Q: The site on this bacterial DUF1330 domain-containing protein is mostly helical, with greasy side chains scattered among polar and charged ones. How does a minibinder cover the former while finding partners for the latter?

Target: MTAYISITREKTRDPELFEEYKSKVRSTLAAYGAVILANQGRHDVLEGAPTEGVVLLKFSTYDDALAWYHSEAYQSVSVPRLQGSDHRYVIFDGMDGS

Starting binder: DNKILIDEREQEIRGKKYFIYFALIKELDLAMIMFFDLDSGETRFIINYKDKIEVFKAKAKTKEEAVKKMEEILKEKVKEIENQ

Here is the predicted structure of the unmutated complex.
């Protein structure tokens, strides 16, 4: 079943560290078949807490999405992101039969 | 002396609870992150030095023991780098 990860950036404390993370993250996605559906484009917060940006990733399966998140490749480049910014990650199933 | 940024958080994914401890030494292009499973004690350490990845695994009885192991590994790596 198709799965997604939505990522909302709640706060950027250190733009240089966040940019360092961004420069390395794309290369971690291909091994897991990830498709970037949205990447920091125009957004409006209609209800709820503010966000500075939105990313949407699509994976062929929930397990692929979870495996990417836990991968050594992804986690190894995430430390600058963790030090320099706050995000909310949500993994969820799609509705189609894939 | 190298500046070390250190922080921690807890995370729960699908009922599994993790203590996460992470360090960045920007001057060395060195980052390290630890995942300590709060239930099983299984611990994973990931080091990124100049985009070279090393992974270590251990078992710890407490998160304090896991942090001590991480700090020992990090100190050894820094010493190795500085002796090049």
């Amino acid at each position: 079943m198709t799965a997604y990860i939505s990522i909302t950036r709640e706060k950027t404390r250190d733009p240089e560290l966040f940019e360092e993370y961004k420069s390395k993250v794309r290369s971690t996605l291909a091994a897991y078949g990830a498709v970037i559906l949205a990447n920091q484009g125009r957004h409006d917060v209609l209800e709820g807490a503010p966000t500075e940006g939105v990313v949407l990733l699509k994976f062929s399966t929930y397990d692929d999405a979870l495996a990417w998140y836990h991968s050594e490749a992804y986690q190894s480049v995430s430390v600058p992101r963790l030090q320099g910014s706050d995000h909310r990650y949500v993994i969820f199933d799609g509705m189609d039969g894939s | 002396d190298n500046k070390i940024l250190i922080d921690e958080r807890e995370q729960e994914i699908r009922g599994k609870k993790y203590f996460i401890y992470f360090a960045l030494i920007k001057e060395l292009d060195l980052a390290m992150i630890m995942f300590f499973d709060l239930d099983s004690g299984e611990t994973r350490f990931i080091i990124n030095y100049k985009d070279k990845i090393e992974v270590f695994k251990a078992k710890a009885k407490t998160k304090e023991e896991a942090v001590k192991k991480m700090e020992e590994i990090l100190k050894e790596k820094v010493k190795e780098i500085e002796n090049q």

A: Mostly with side chains from its β-strands. Every structure and effect here is predicted; none is measured. Each candidate carries mutations in the binder and is compared with the baseline, the best design so far.

Q: If we introduce R9L, should we expect the binder to improve?

A: No, expect a steep decline. Arg9, on the first strand, hydrogen-bonds to target Tyr69. Leucine cannot, and the binder no longer finds a reliable placement, suggesting that this position needs polar reach.

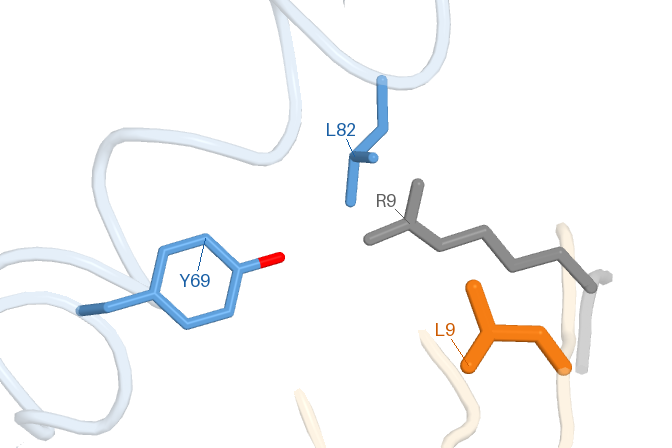
R9L near target Tyr69 and Leu82, with the old side chain gray, the new orange and target residues blue. Only one of the repeated predictions is pictured each time, with dashes for its possible hydrogen bonds; the description keeps to bonds found in a majority of the models.

Q: Does L5K+D7G+I13V cost us anything in binding?

A: No, it gains predicted binding and becomes the baseline. Lys5 keeps leucine's backbone hydrogen bond to target Gln83 and adds a salt bridge to target Asp14. Position 7 still only grazes the target, while Val13 rests against target Leu66 instead of Tyr69. The charge pair may help, but no mutation is isolated.

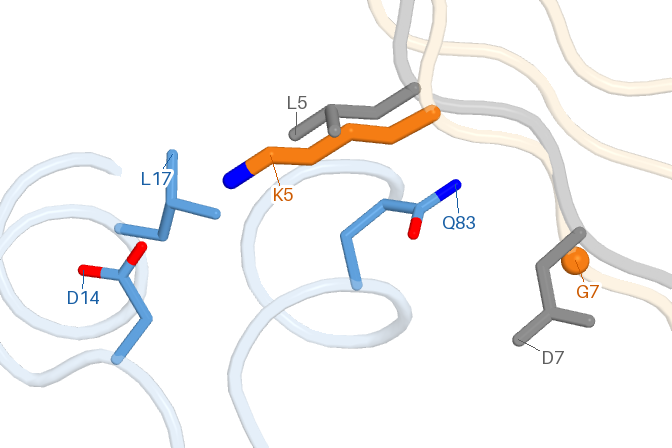
L5K and D7G near target Asp14, Leu17 and Gln83.

Q: Any binding penalty from K26F+I46Q+N48A?

A: Yes, a heavy predicted penalty, with no dependable pose. Loop residue Lys26 gives up its salt bridge to target Glu16. On the fourth strand, Ile46 had covered target Glu72 and Ser76, and Asn48 had bonded to the Ser76 backbone. Any of these changes could matter.

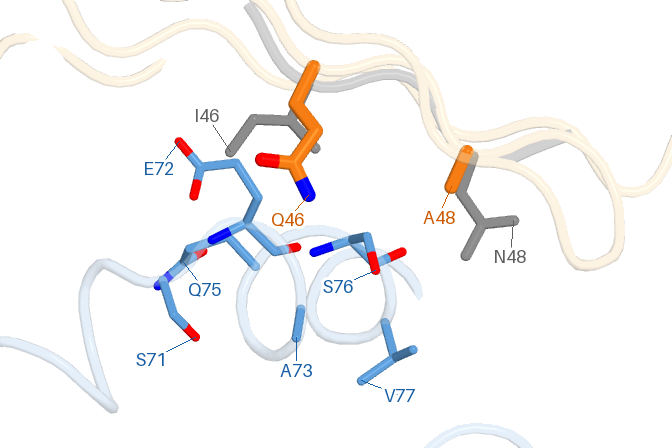
I46Q and N48A, laid onto the baseline pose, near target Glu72 and Ser76.

Q: Should we expect I6E+Q11R+D51G to improve the binder?

A: No, expect no meaningful change; the baseline stays. Position 6 remains peripheral. Arg11 trades a hydrogen bond to target His70 for bonds to Tyr69 and Gln75, but nears the target's positive Arg81. Gly51 drops the salt bridge to target Lys24. Gains and losses may cancel.

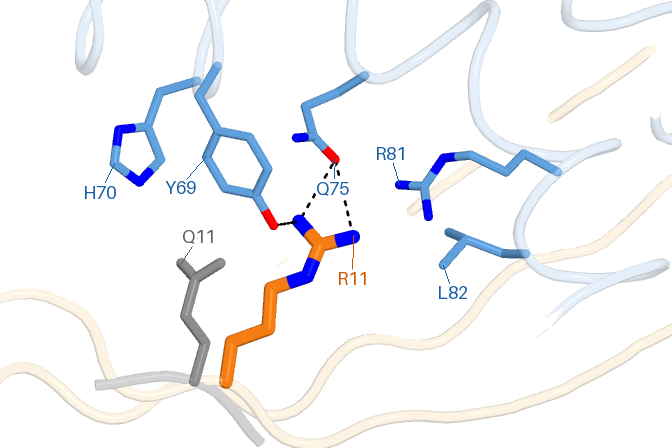
Q11R near target Tyr69, His70, Gln75 and Arg81.

Q: Does D29G+N48S+D51Q cost us binding?

A: Yes, much predicted binding is lost, and the placement becomes uncertain. Removing Asp29 should ease repulsion from target Glu20, but Asp51's charge pair goes too, and serine may be too short to replace Asn48 against target Ser76.

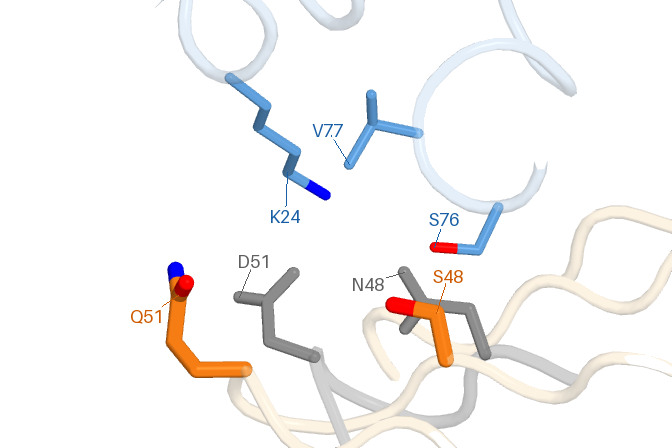
N48S and D51Q near target Lys24, Ser76 and Val77.

Q: Any penalty from Q11Y+D29T+N48H?

A: Yes, a large one is predicted. Tyr11 loses the bond to target His70, and Thr29 makes no lasting contact. His48 still bonds to the backbone of target Ser76, but the binder shifts and Asp51's salt bridge breaks.

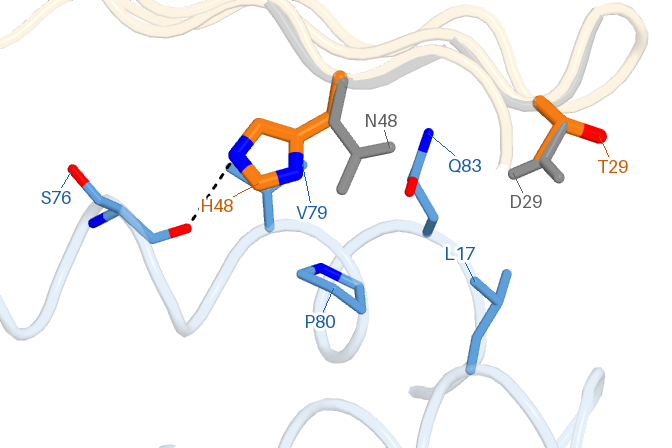
N48H and D29T near target Leu17 and Ser76, with the old binder laid onto the new pose.

Q: Would Q11R alone improve the binder?

A: No, expect little change, so Gln11 stays. The hydrogen bond moves from target His70 to Tyr69, with target Arg81 again close. This looks like an even exchange.

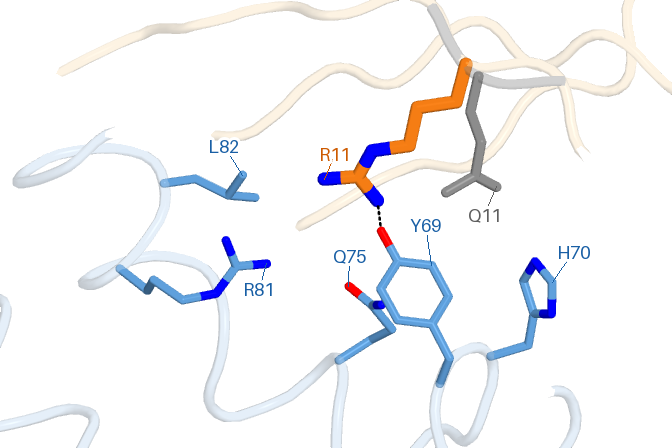
Q11R near target Tyr69, His70 and Arg81.

Q: Does K26Y cost us anything?

A: Yes, predicted binding falls sharply, leaving no trustworthy pose. Lysine pairs its charge with target Glu16 and lays its chain against Leu17. A neutral aromatic ring apparently cannot do both jobs, which may also explain the earlier candidate with Phe26.

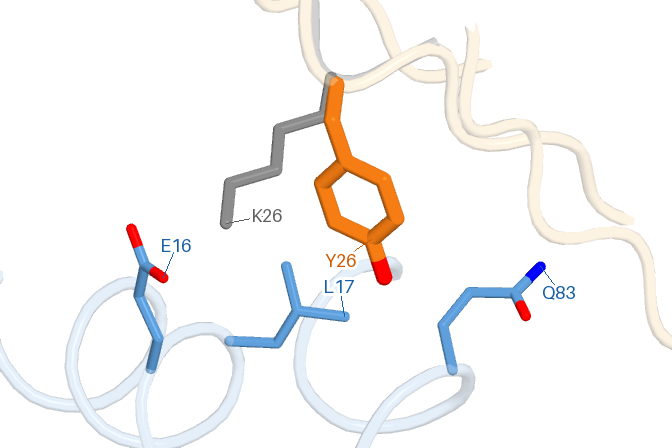
K26Y, laid onto the baseline pose, near target Glu16, Leu17 and Gln83.

Q: Any penalty from F22L+L24I+R44Y?

A: Yes, a severe predicted penalty, with the docking unresolved. On the second strand, Phe22 had covered target Val79, Leu82 and Gln83, and Leu24 had touched target Leu17 and Gln83. Arg44 had engaged target Glu72 and the His70 backbone. Reshaped packing and lost charge cannot be separated here.

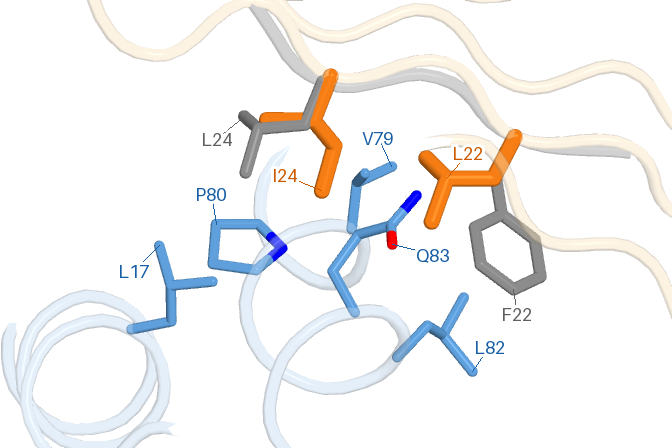
F22L and L24I, laid onto the baseline pose, near target Leu17, Val79, Leu82 and Gln83.

Q: If we introduce R9Y+V13A+I33L, should we expect improvement?

A: No, expect a decline. Tyr9 bonds to target Tyr69 and leans on Leu82, which the baseline's arginine only brushes. However, Ala13 hardly reaches target Leu66, and Leu33 keeps target Val79 but loses Gln75. Thinner packing may outweigh the new bond.

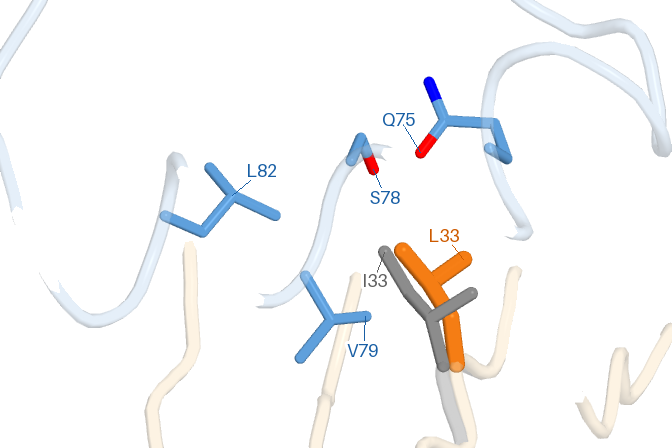
I33L near target Gln75, Val79 and Leu82.

Q: Does K5Y+Q11H+I33L cost us binding?

A: Yes, the predicted loss is large. Tyr5 still touches target Gln83 but loses the backbone bond to it and the bridge to Asp14. His11 lies against target Tyr69 instead of bonding to His70. Leu33 keeps both of isoleucine's partners this time, so the lost polar contacts are likelier causes.

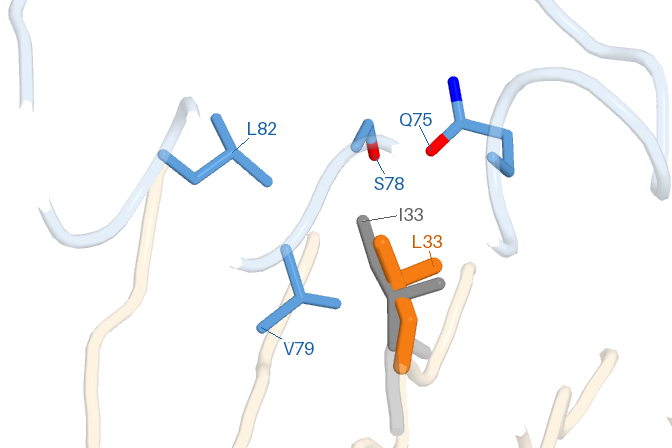
I33L near target Gln75, Ser78 and Val79.

Q: Any penalty from A31Q+R44K+D51L?

A: Yes, a large one is expected. On the third strand, Gln31 extends beyond alanine's contact with target Val79 to Ser76, Val77 and Pro80. Lys44 keeps the bridge to target Glu72 but loses the His70 backbone bond, and Leu51 meets target Lys24 without a charge. Broader contact does not ensure a gain.

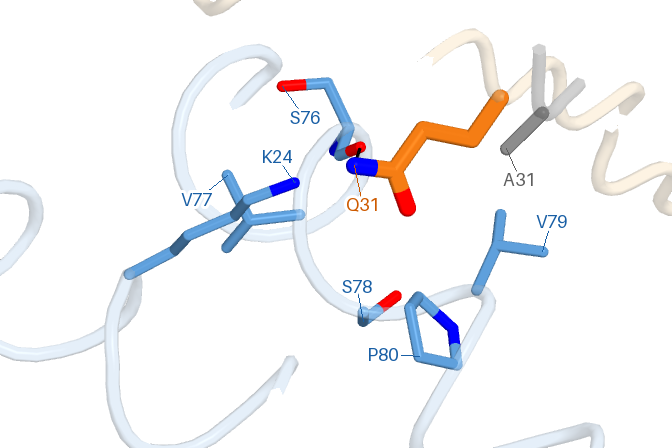
A31Q near target Ser76, Val77, Val79 and Pro80.

Q: Should we expect D29N to help?

A: No, expect about the same, and Asp29 stays. Asparagine removes the like charge near target Glu20 but forms no stable contact. That repulsion probably costs little.

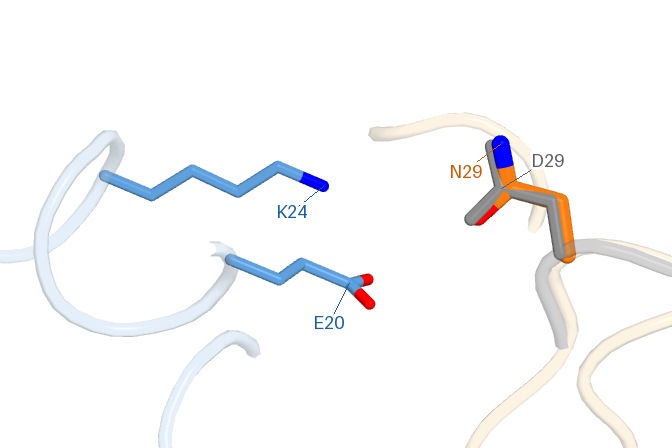
D29N near target Glu20 and Lys24.

Q: Does F22I cost us anything?

A: Yes, predicted binding drops. Isoleucine touches the same target residues as phenylalanine, Val79, Leu82 and Gln83, so the contacts do not explain the loss.

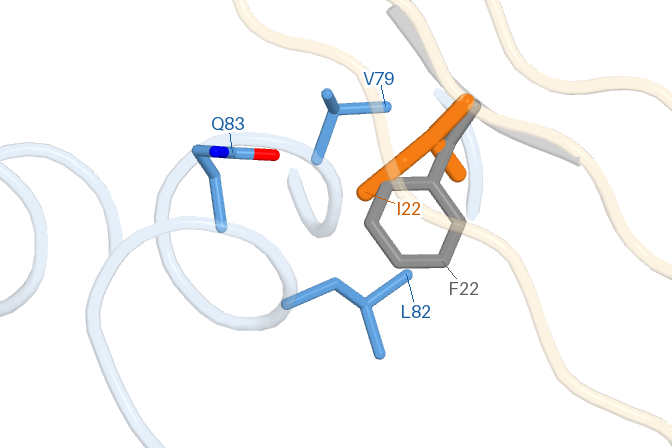
F22I near target Val79, Leu82 and Gln83.

Q: Any penalty from L24Q+K26R+I33Q?

A: Yes, a major predicted penalty, and no convincing pose. Glutamines replace hydrophobic side chains that faced target Leu17 and Val79, plausibly weakening that packing. Arg26 keeps the positive charge, but its own effect is unknown.

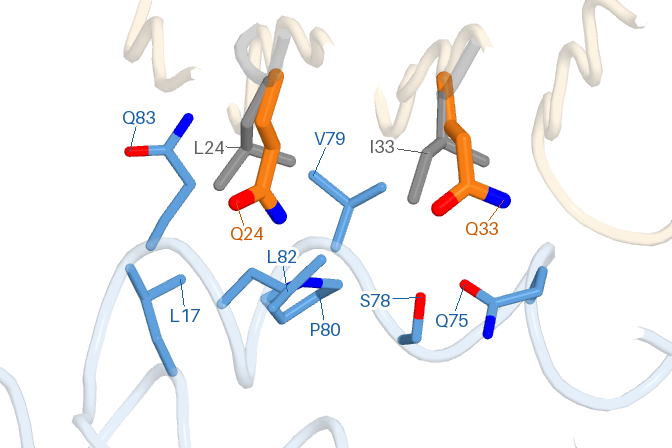
I33Q and L24Q, laid onto the baseline pose, near target Leu17, Gln75 and Val79.

Q: Would K5F+R14W+F35H improve the binder?

A: No, expect a decline. Phe5 loses the bridge to target Asp14, and loop residue Trp14 loses arginine's bridge to target Asp63. New hydrogen bonds, from Trp14 to target Tyr62 and His35 to target Gln75, apparently do not compensate.

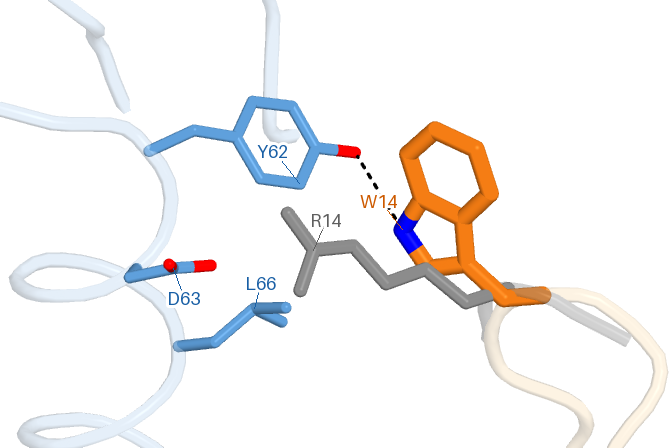
R14W near target Tyr62, Asp63 and Leu66.

Q: Does F22T cost us binding?

A: No, it gains predicted binding and becomes the baseline. Threonine keeps contact with target Val79 and hydrogen-bonds to Gln83, while binder Arg9 settles against target Leu82 and bonds to its backbone. Isoleucine is also β-branched yet fared worse, so threonine's hydroxyl or smaller size probably matters.

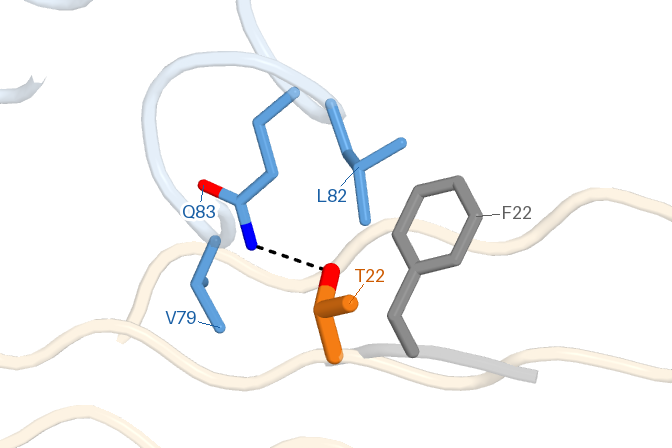
F22T near target Val79, Leu82 and Gln83.

Q: Any penalty from I6E+R14Q+A31M?

A: None; the prediction is a bonus, and this becomes the baseline. Glu6 stays peripheral, and Gln14 swaps contact with target Leu66 for a hydrogen bond to His70. Met31 spreads from target Val79 across Lys24, Ser76, Val77 and Pro80. Its flexible, nonpolar chain may suit this patch better than glutamine, though neither appears alone.

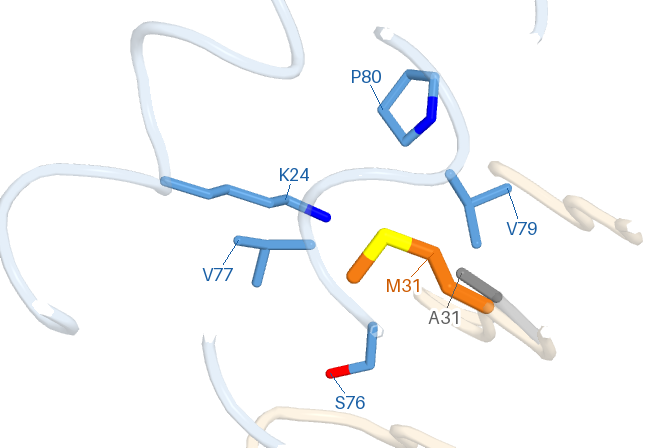
A31M near target Lys24, Ser76, Val77, Val79 and Pro80.

Q: If we introduce E6K+R9K+T22H, should we expect improvement?

A: No, expect a steep decline. Lys6 remains marginal, and His22 keeps the bond to target Gln83 while adding bulk. Arg9 had bonded to the backbones of target Leu82 and Ser85 and paired with Asp86, despite the nearby target Arg13. Lys9 loses those bonds, suggesting that charge alone cannot replace arginine's forked tip.

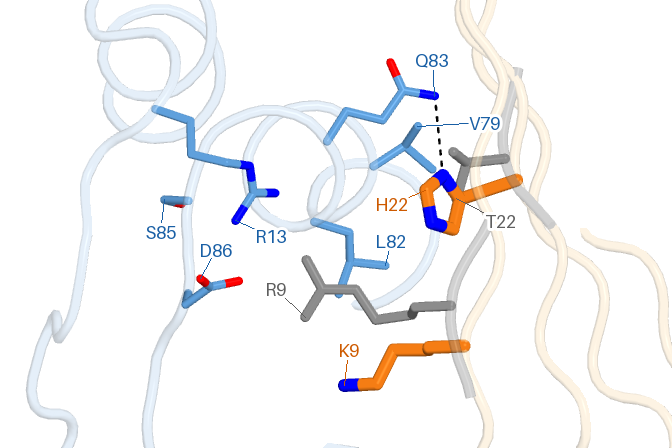
T22H and R9K near target Leu82, Gln83, Ser85 and Asp86.

Q: Which design is best overall?

A: The one carrying L5K+I6E+D7G+I13V+R14Q+F22T+A31M. It is predicted to bind far better than the start, with a confidently modelled interface.

Final binder: DNKIKEGEREQEVQGKKYFIYTALIKELDLMMIMFFDLDSGETRFIINYKDKIEVFKAKAKTKEEAVKKMEEILKEKVKEIENQ

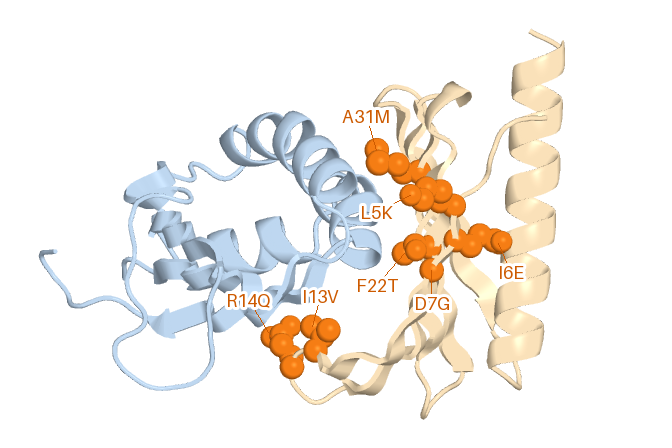
The final complex, with the target pale blue, the binder pale orange and side chains that differ from the start as orange spheres.

Q: What does this target want from a binder?

A: The predictions favor a nonpolar center, with binder Met31 and Ile33 over target Val79 and a small, polar Thr22 bonding to target Gln83. Alongside, Phe35 covers target Gln75, while Ile46, Ile53 and Val55 lie against target Glu72. Around this they favor polar anchors: Arg9 toward target Leu82, Ser85 and Asp86, Gln14 toward target His70, and Asn48 toward target Ser76.

They also favor keeping Lys5 and Lys26, although neither salt bridge appears in the final model, where Asp29 pairs with target Lys24. Positions 11 and 29 each tolerate a polar swap. The clearest things to avoid are leucine at 9, isoleucine at 22 and tyrosine at 26. Aromatics at 5, glutamines at 24 and 33, and replacements for Asn48 also look unfavorable, but only on the evidence of combined mutations.